Mutating a nanobody against V-type ATP synthase subunit F

The target is V-type ATP synthase subunit F from Thermocladium.

Target sequence: MRVVTIGDDRTVTALKLLGIEGYAVKSPGDAVKLINSFLEDPDVAGIFISSSIMDGIRDYVDKVKERRRTPMLMEFPSLEGAEYKPIDYLKTLRSALGM

Starting nanobody, numbered sequentially along the chain: QVQLQESGGGLVQAGGSLRLSCAASGYSVSDLYSGWYRQAPGKEREFVAAILWEDLTVYADSVKGRFTISRDNAKNTVYLQMNSLKPEDTAVYYCAAIPSDGGDEVYWGQGTQVTVSS

In silico complex, binder last:
């Protein structure tokens, strides 16, 4: 069981250094394609989507949540935004998955 | 292509200080996100500290206030200043880095032993 993140390049690259699996996307369409592939992956327990990406796909995500209980789809703040402290991401991800 | 070489480990008494160095080659440290991990015997490797863009720093709760990560672009080196050391800080410390321009994999040093005696 694993957690994956989807976000902008800077956020995902920093999360990789922090030990968190991540995938950079540049468009809402690419994000949807990637999420669809993870929905078919039984090893994926959670998909965390940065706020910068989520804003463009919120309706799609809401519809997925209506159809499915797993994997967990959650929003997290982009590191590209206002002054963020990345340590909370590591704690939040581990905590949210009951790890 | 990134090569990392740690140094500065050793034996120190509780309450003491050490400064670890991680010399990078193959990349400028200004083009890397860099960090430190540690691994005690029988435990999983754990995050200690990272330095990201514009010198944004991140620390594990267990070391916050005692450890400081920094970088010196001129020496192409990342440092971990460790103060107020405790026996629980005993571990092999590993330097880690990833190219900030969208690197796919984390590069690791070979590790340096830190032993804190009581």
């Amino acid at each position: 069981m694993r957690v994956v993140t989807i976000g902008d390049d800077r956020t995902v690259t920093a999360l990789k250094l922090l030990g968190i699996e991540g995938y950079a996307v540049k468009s809402p369409g690419d994000a949807v394609k990637l999420i669809n592939s993870f929905l078919e992956d039984p090893d994926v327990a959670g998909i965390f989507i940065s706020s910068s990406i989520m804003d463009g796909i919120r309706d799609y995500v809401d519809k997925v949540k209506e159809r499915r209980r797993t994997p967990m789809l959650m929003e997290f703040p982009s590191l590209e935004g206002a002054e963020y402290k990345p340590i909370d991401y590591l704690k939040t991800l581990r905590s949210a998955l009951g790890m | 292509q990134v090569q990392l070489q740690e140094s500065g480990g050793g034996l120190v008494q509780a309450g003491g200080s050490l400064r670890l160095s991680c010399a990078a080659s193959g990349y400028s440290v200004s083009d890397l996100y860099s960090g430190w991990y540690r691994q005690a015997p029988g435990k999983e490797r754990e995050f200690v500290a990272a330095i990201l863009w514009e010198d944004l720093t991140v620390y594990a709760d267990s070391v916050k206030g005692r450890f400081t990560i920094s970088r010196d672009n001129a020496k192409n080196t990342v440092y971990l200043q460790m103060n107020s050391l405790k026996p629980e800080d005993t571990a092999v410390y590993y330097c880690a880095a990833i190219p900030s321009d969208g690197g796919d994999e984390v590069y690791w040093g070979q590790g340096t032993q830190v032993t804190v005696s009581s």

All structures and binding effects described here are computed predictions, and none has been measured.

Variant 1. The mutation p.Tyr33Asn, in CDR1, is expected to enhance affinity. Tyrosine rests against the target's helical Thr13 and Ala14, whereas asparagine hydrogen-bonds to Thr13. The backbone of binder Ser100 also gains a bond to that threonine, while binder Asp104 loses its salt bridge to target Lys16. A compact polar group may suit this spot better than a ring. This variant becomes the parent sequence.

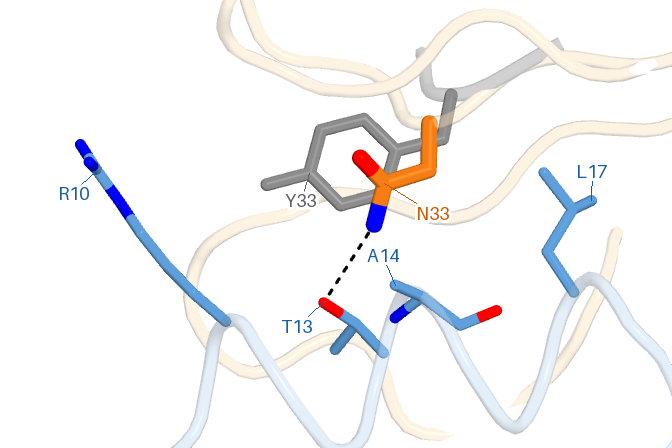
The p.Tyr33Asn site, with the old side chain in gray, the new one in orange, and target Arg10, Thr13, Ala14 and Leu17 in blue. Here and below, any dashes link polar atoms that lie close in one sampled model; some don't hold up in repeat predictions, and the text doesn't count them.

Variant 2. Putting a ring back with p.Asn33Phe is disfavored by the calculation. Phenylalanine lies against target Arg10, Thr13 and Ala14, and binder Tyr37 gains a hydrogen bond to the backbone of target Leu18. However, both new bonds to Thr13 disappear, and the added contacts apparently do not compensate.

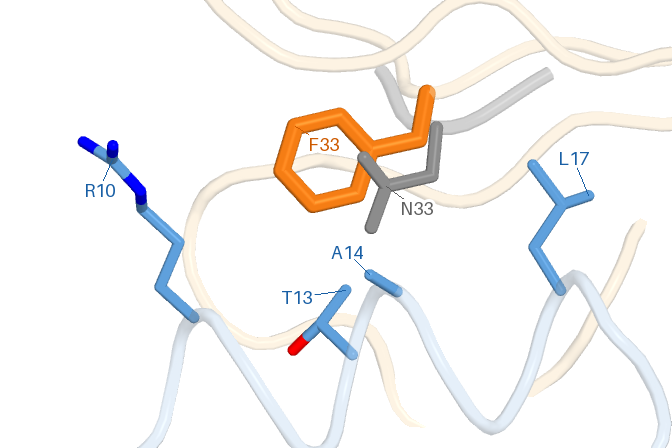
The p.Asn33Phe mutation beside target Arg10, Thr13, Ala14 and Leu17.

Variant 3. With p.Ala50Ser + p.Gly103Asp, the nanobody is much less likely to bind, by the model. It docks differently, with Ser50 in CDR2 bonding to the backbone of target Leu17, a residue alanine only grazes. In CDR3, Asp103 loses glycine's backbone bond to target Lys16 and instead brushes target Lys85 and Pro86. Either mutation could be behind the shift.

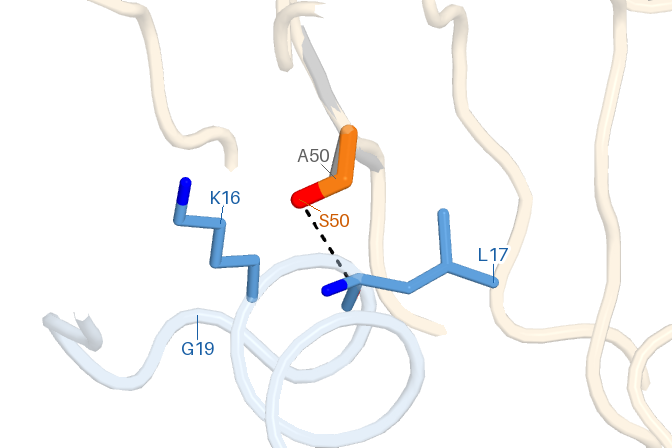
The p.Ala50Ser site near target Lys16, Leu17 and Gly19, with the parent laid onto the new pose.

Variant 4. The pair p.Leu52Phe + p.Val106Gln is expected to reduce affinity sharply. In the parent sequence, Leu52 in CDR2 meets target Ala14, and Val106 in CDR3 meets target Leu17. The variant has no reliable docking arrangement. Extra bulk at one nonpolar contact or polarity at the other could be responsible.

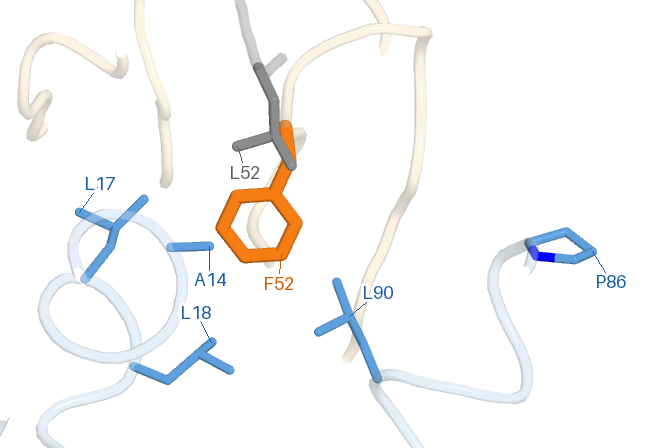
The p.Leu52Phe mutation with target Ala14, Leu17, Leu18, Pro86 and Leu90.

Variant 5. The calculation strongly disfavors p.Ser34Met + p.Ser100Asp. Binder residue 34, in CDR1, only skims target Leu17 before and after. In CDR3, Asp100 trades the backbone bond to target Thr13 for a salt bridge with target Arg10. Binder Trp53 also gains contact with target Glu80, and binder Asp104 regains its bridge to target Lys16. The lost bond may matter, but the contacts do not explain so large a drop.

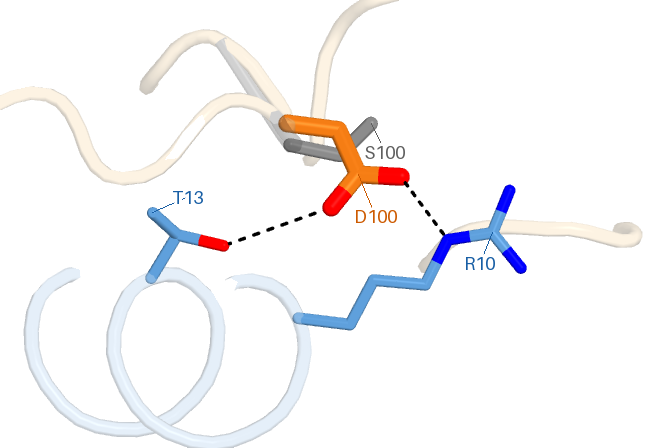
The p.Ser100Asp mutation beside target Arg10 and Thr13.

Variant 6. Combining p.Asn33Lys + p.Leu56Val makes binding much less likely, by the model. The mutations replace a hydrogen-bond partner of target Thr13 and shorten a CDR2 side chain that leans on target Pro86. No dependable pose emerges. Lysine might be unwelcome near the target's positive Arg10, though its effect is not isolated.

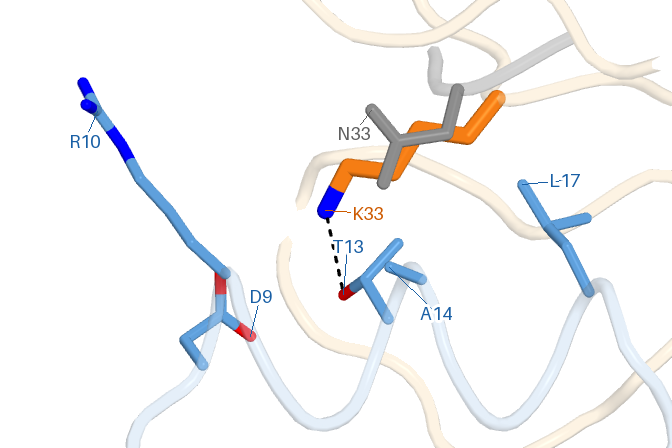
The p.Asn33Lys site with target Asp9, Arg10, Thr13, Ala14 and Leu17.

Variant 7. A large reduction in affinity is expected from p.Asn33Ile + p.Ser100Asp. Both parent residues hydrogen-bond to target Thr13, and the model cannot place the variant with confidence. Isoleucine has no polar side-chain group to replace the amide, while aspartate might disturb the CDR3 backbone.

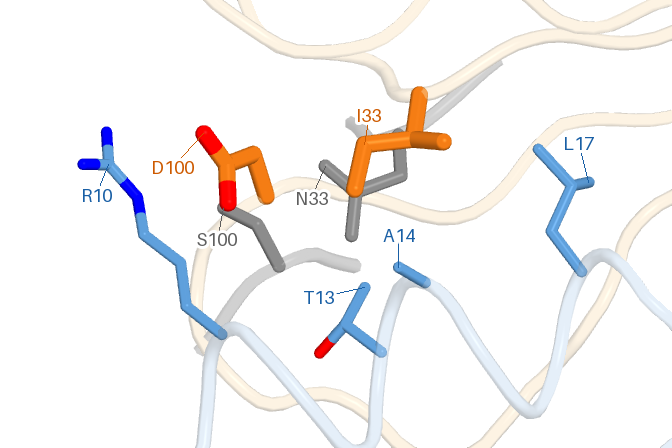
The p.Asn33Ile + p.Ser100Asp pair near target Arg10, Thr13, Ala14 and Leu17.

Variant 8. On its own, p.Asn33Asp is disfavored by the calculation. The hydrogen bond to target Thr13 gives way to faint contacts with target Arg10, Thr13, Ala14 and Leu17. Aspartate matches asparagine in size but carries a charge and lacks its donor group, which suggests that being small is not enough here.

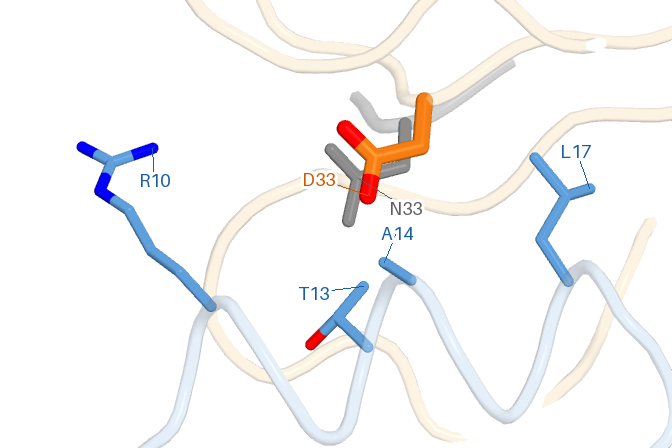
The p.Asn33Asp mutation facing target Arg10, Thr13, Ala14 and Leu17.

Variant 9. Two CDR2 mutations, p.Leu52Val + p.Val58Ser, leave the nanobody far less likely to bind, by the model. The parent's Leu52 sits against target Ala14, while its Val58 just reaches target Leu90. Both replacements remove nonpolar surface, a possible cause, although the variant's placement is too uncertain to show new contacts.

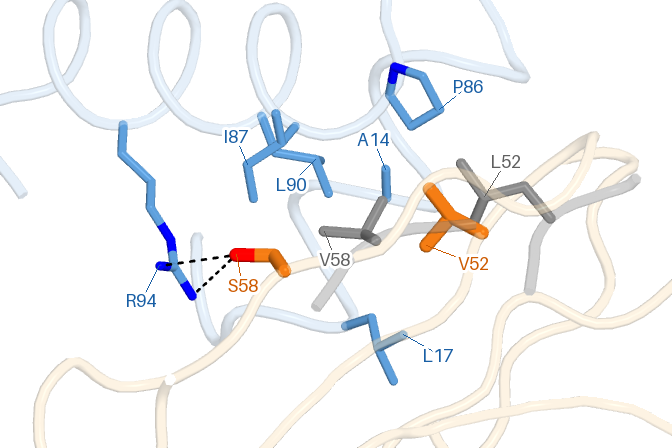
The p.Leu52Val + p.Val58Ser pair with target residues including Ala14, Leu17, Pro86 and Leu90.

Variant 10. The combination p.Ser34Leu + p.Ser100Asp is heavily disfavored by the calculation. It alters a marginal contact with target Leu17 and a residue whose backbone bonds to target Thr13, and no trustworthy complex results. Every variant carrying Asp100 has fared badly, which casts suspicion on it, but each has a second mutation.

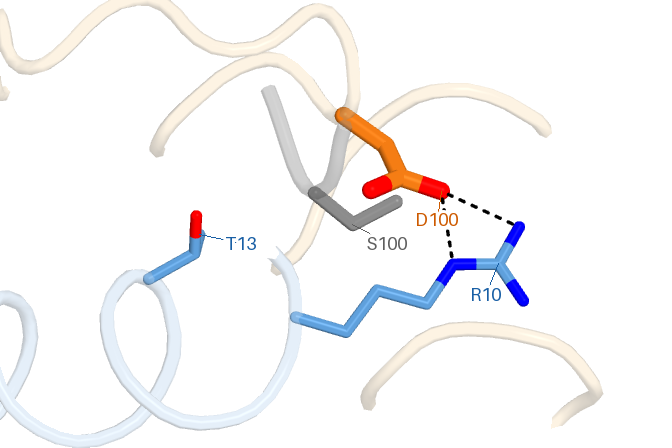
The p.Ser100Asp site with target Arg10 and Thr13.

Variant 11. In CDR3, p.Ala97Arg + p.Gly102Tyr is expected to reduce affinity greatly. The original residues make only glancing contacts, Ala97 with target Leu17 and Gly102 with target Asp9 and Thr13. The variant finds no convincing pose. Small residues may be needed for the loop's shape even where they contribute little contact.

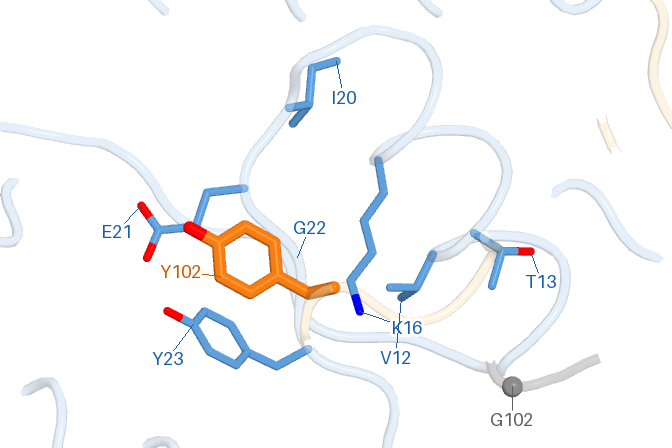
The p.Gly102Tyr site, laid onto the parent's pose, near target residues including Val12, Thr13, Lys16 and Tyr23.

Variant 12. By the model, p.Gly103Glu makes binding less likely. Glycine's backbone bond to target Lys16 is lost, and the new carboxylate lies close to target Asp9. Repulsion between the two acids is a plausible cost, as is the loss of glycine's flexibility.

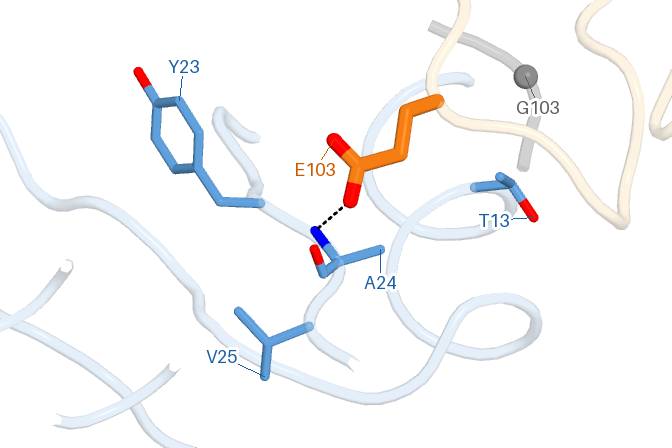
The p.Gly103Glu mutation with target Thr13, Tyr23, Ala24 and Val25.

Variant 13. The neighboring CDR3 mutations p.Pro99Asp + p.Ser100Arg are disfavored by the calculation. Binder residue 99 stays in light contact with target Thr13, and Arg100 keeps the backbone bond to it. The arginine, however, brings positive charge close to target Arg10. That repulsion or the loss of proline's rigidity may account for the result.

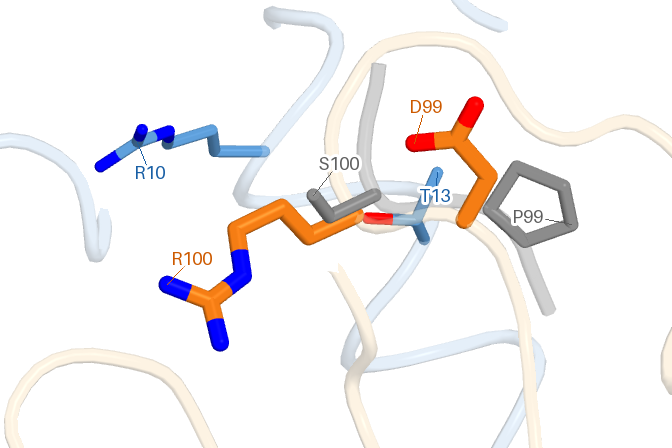
The p.Pro99Asp + p.Ser100Arg pair beside target Arg10 and Thr13.

Variant 14. Together, p.Asn33Asp + p.Val58Leu are expected to reduce affinity. Here Asp33 does hydrogen-bond to target Thr13, and also to the backbone of target Ala14. Leu58 settles against target Pro86 and Leu90, where valine makes scant contact. These apparent gains leave the outcome unexplained, although it agrees with that of Asp33 alone.

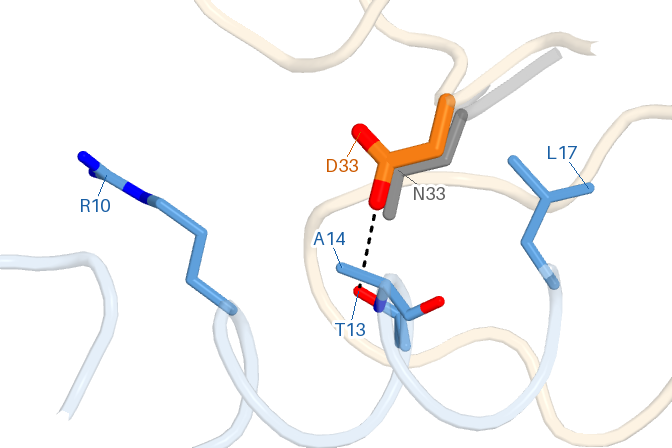
The p.Asn33Asp site with target Arg10, Thr13, Ala14 and Leu17.

Variant 15. With the single mutation p.Ile98Arg, binding is far less likely, by the model. This CDR3 isoleucine nestles against Thr13, Lys16 and Leu17 on the target helix, and the variant cannot be docked reliably. A long, positive side chain probably fits poorly into a nonpolar contact bordered by a lysine.

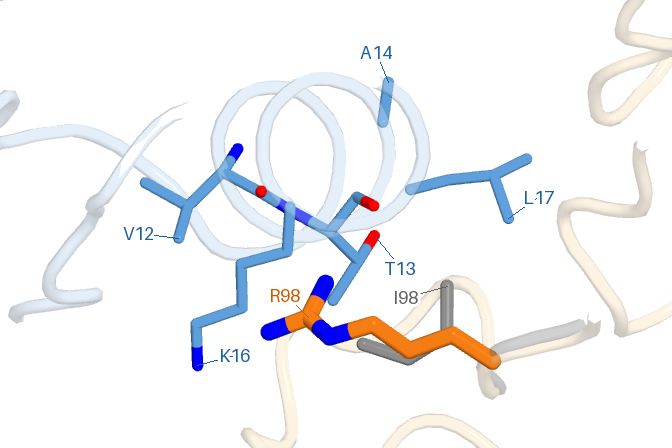
The p.Ile98Arg mutation, laid onto the parent's pose, with target Val12, Thr13, Ala14, Lys16 and Leu17.

Variant 16. The calculation disfavors p.Asn33Ile + p.Tyr59Leu by a wide margin. No clear binding mode remains. Isoleucine again removes the amide that bonds to target Thr13. Binder Tyr59, in CDR2, has no lasting target contact, but it could support the nanobody's own structure, so the blame cannot be assigned.

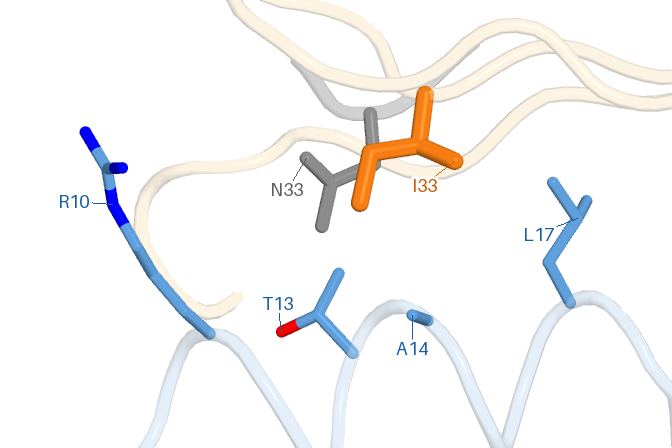
The p.Asn33Ile mutation near target Arg10, Thr13, Ala14 and Leu17.

Variant 17. The pair p.Glu54Arg + p.Asp101Glu is expected to enhance affinity. In CDR3, Asp101 has no steady partner, whereas Glu101, one carbon longer, lies along target Arg10 and forms a salt bridge with it. In CDR2, residue 54 goes from grazing that arginine to grazing target Leu79 and Gly81. Binder Gly102 gains a backbone bond to target Asp9, and at target Lys16 a salt bridge from binder Asp104 replaces the backbone bond from binder Gly103. Glutamate's reach is an attractive explanation, though neither mutation is tested alone. Both join Asn33 in the new parent sequence.

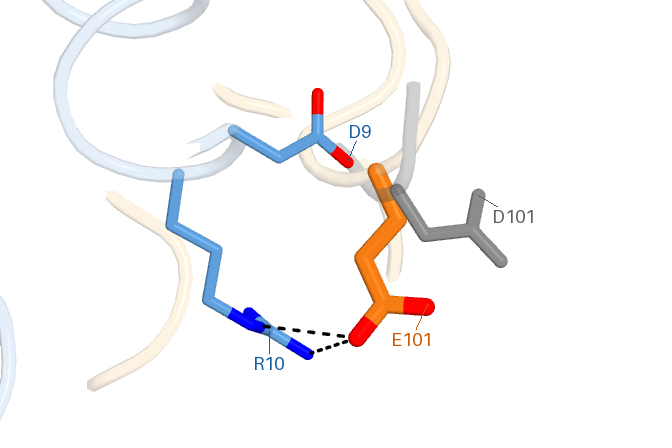
The p.Asp101Glu mutation beside target Asp9 and Arg10.

Variant 18. Predicted affinity is essentially unchanged by p.Thr57Tyr. This CDR2 position swaps a faint contact with target Ile87 for one with target Pro86, and binder Asn33 gains contact with target Leu17. The site seems too peripheral for a ring to matter, and the parent sequence keeps threonine.

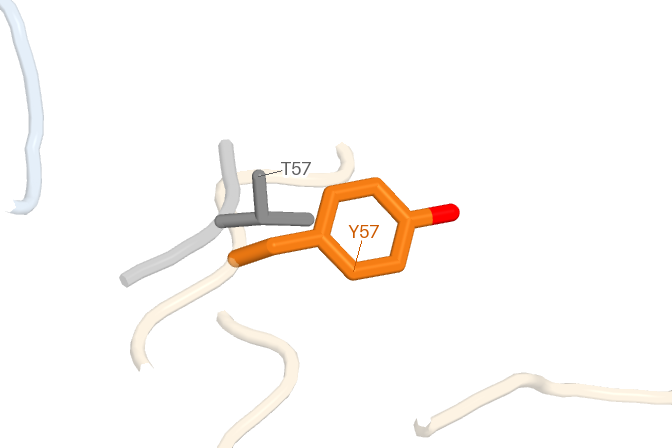
The p.Thr57Tyr site, with no target residue close enough to be drawn.

Variant 19. The calculation neither favors nor disfavors p.Arg54Lys. Arginine only brushes the target's loop residues Leu79 and Gly81, and lysine makes no persistent contact, so those light touches probably contribute little. Arg54 is retained.

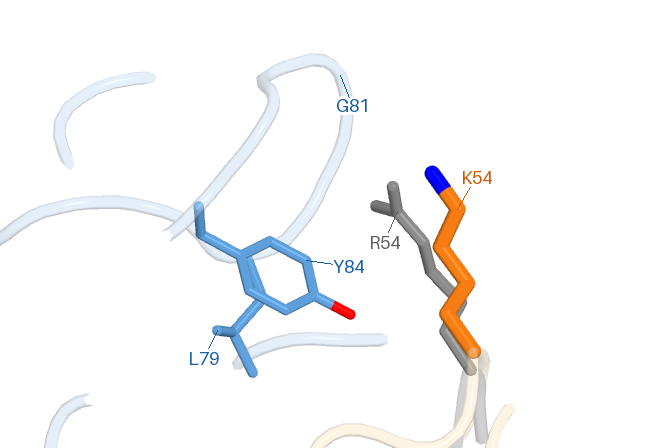
The p.Arg54Lys mutation with target Leu79, Gly81 and Tyr84.

The best design overall is variant 17, carrying p.Tyr33Asn + p.Glu54Arg + p.Asp101Glu. The calculation strongly favors it over the starting nanobody, and its interface is predicted with moderate confidence.

Final sequence: QVQLQESGGGLVQAGGSLRLSCAASGYSVSDLNSGWYRQAPGKEREFVAAILWRDLTVYADSVKGRFTISRDNAKNTVYLQMNSLKPEDTAVYYCAAIPSEGGDEVYWGQGTQVTVSS

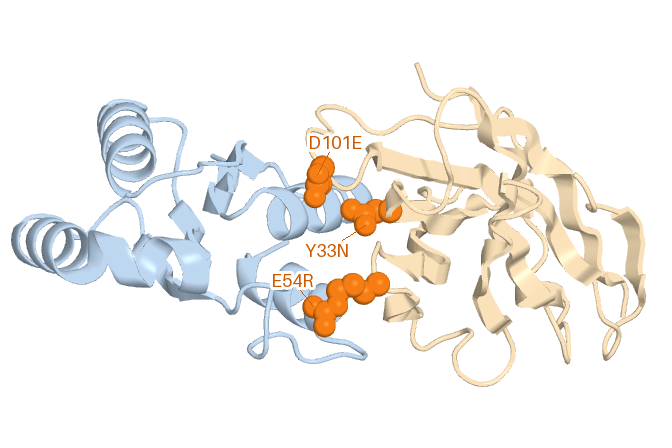
The whole final complex, with the target in pale blue, the binder in pale orange and the side chains that differ from the start as orange spheres.

Against this target, the predictions favor a binder that matches the helical stretch from Asp9 to Leu18 with both polar and nonpolar contacts. Binder position 33 does best with the small, neutral amide of asparagine, which shares target Thr13 with the backbone of binder Ser100. Acids are useful where they reach a partner from the favored pose: binder Glu101 pairs with target Arg10, Asp104 with target Lys16, and framework Asp61 with target Lys91.

The nonpolar contacts come from binder Ile98 and Val106 on target Leu17, Leu52 on target Ala14, Phe47 on target Leu18, and Trp53 on target Arg10 and Leu79. Of these, only Ile98 is probed alone. Binder Tyr37 adds a hydrogen bond to the backbone of target Leu17.

The predictions argue against rings or aspartate at binder position 33, arginine at 98 and glutamate at 103. With less certainty, because the mutations come in pairs, they also discourage charge at 100, resizing Leu52 and enlarging Ala97 or Gly102. An extra salt bridge or hydrogen bond does not by itself raise predicted affinity, and the favored designs keep both the bonds to target Thr13 and the packing around target Leu17.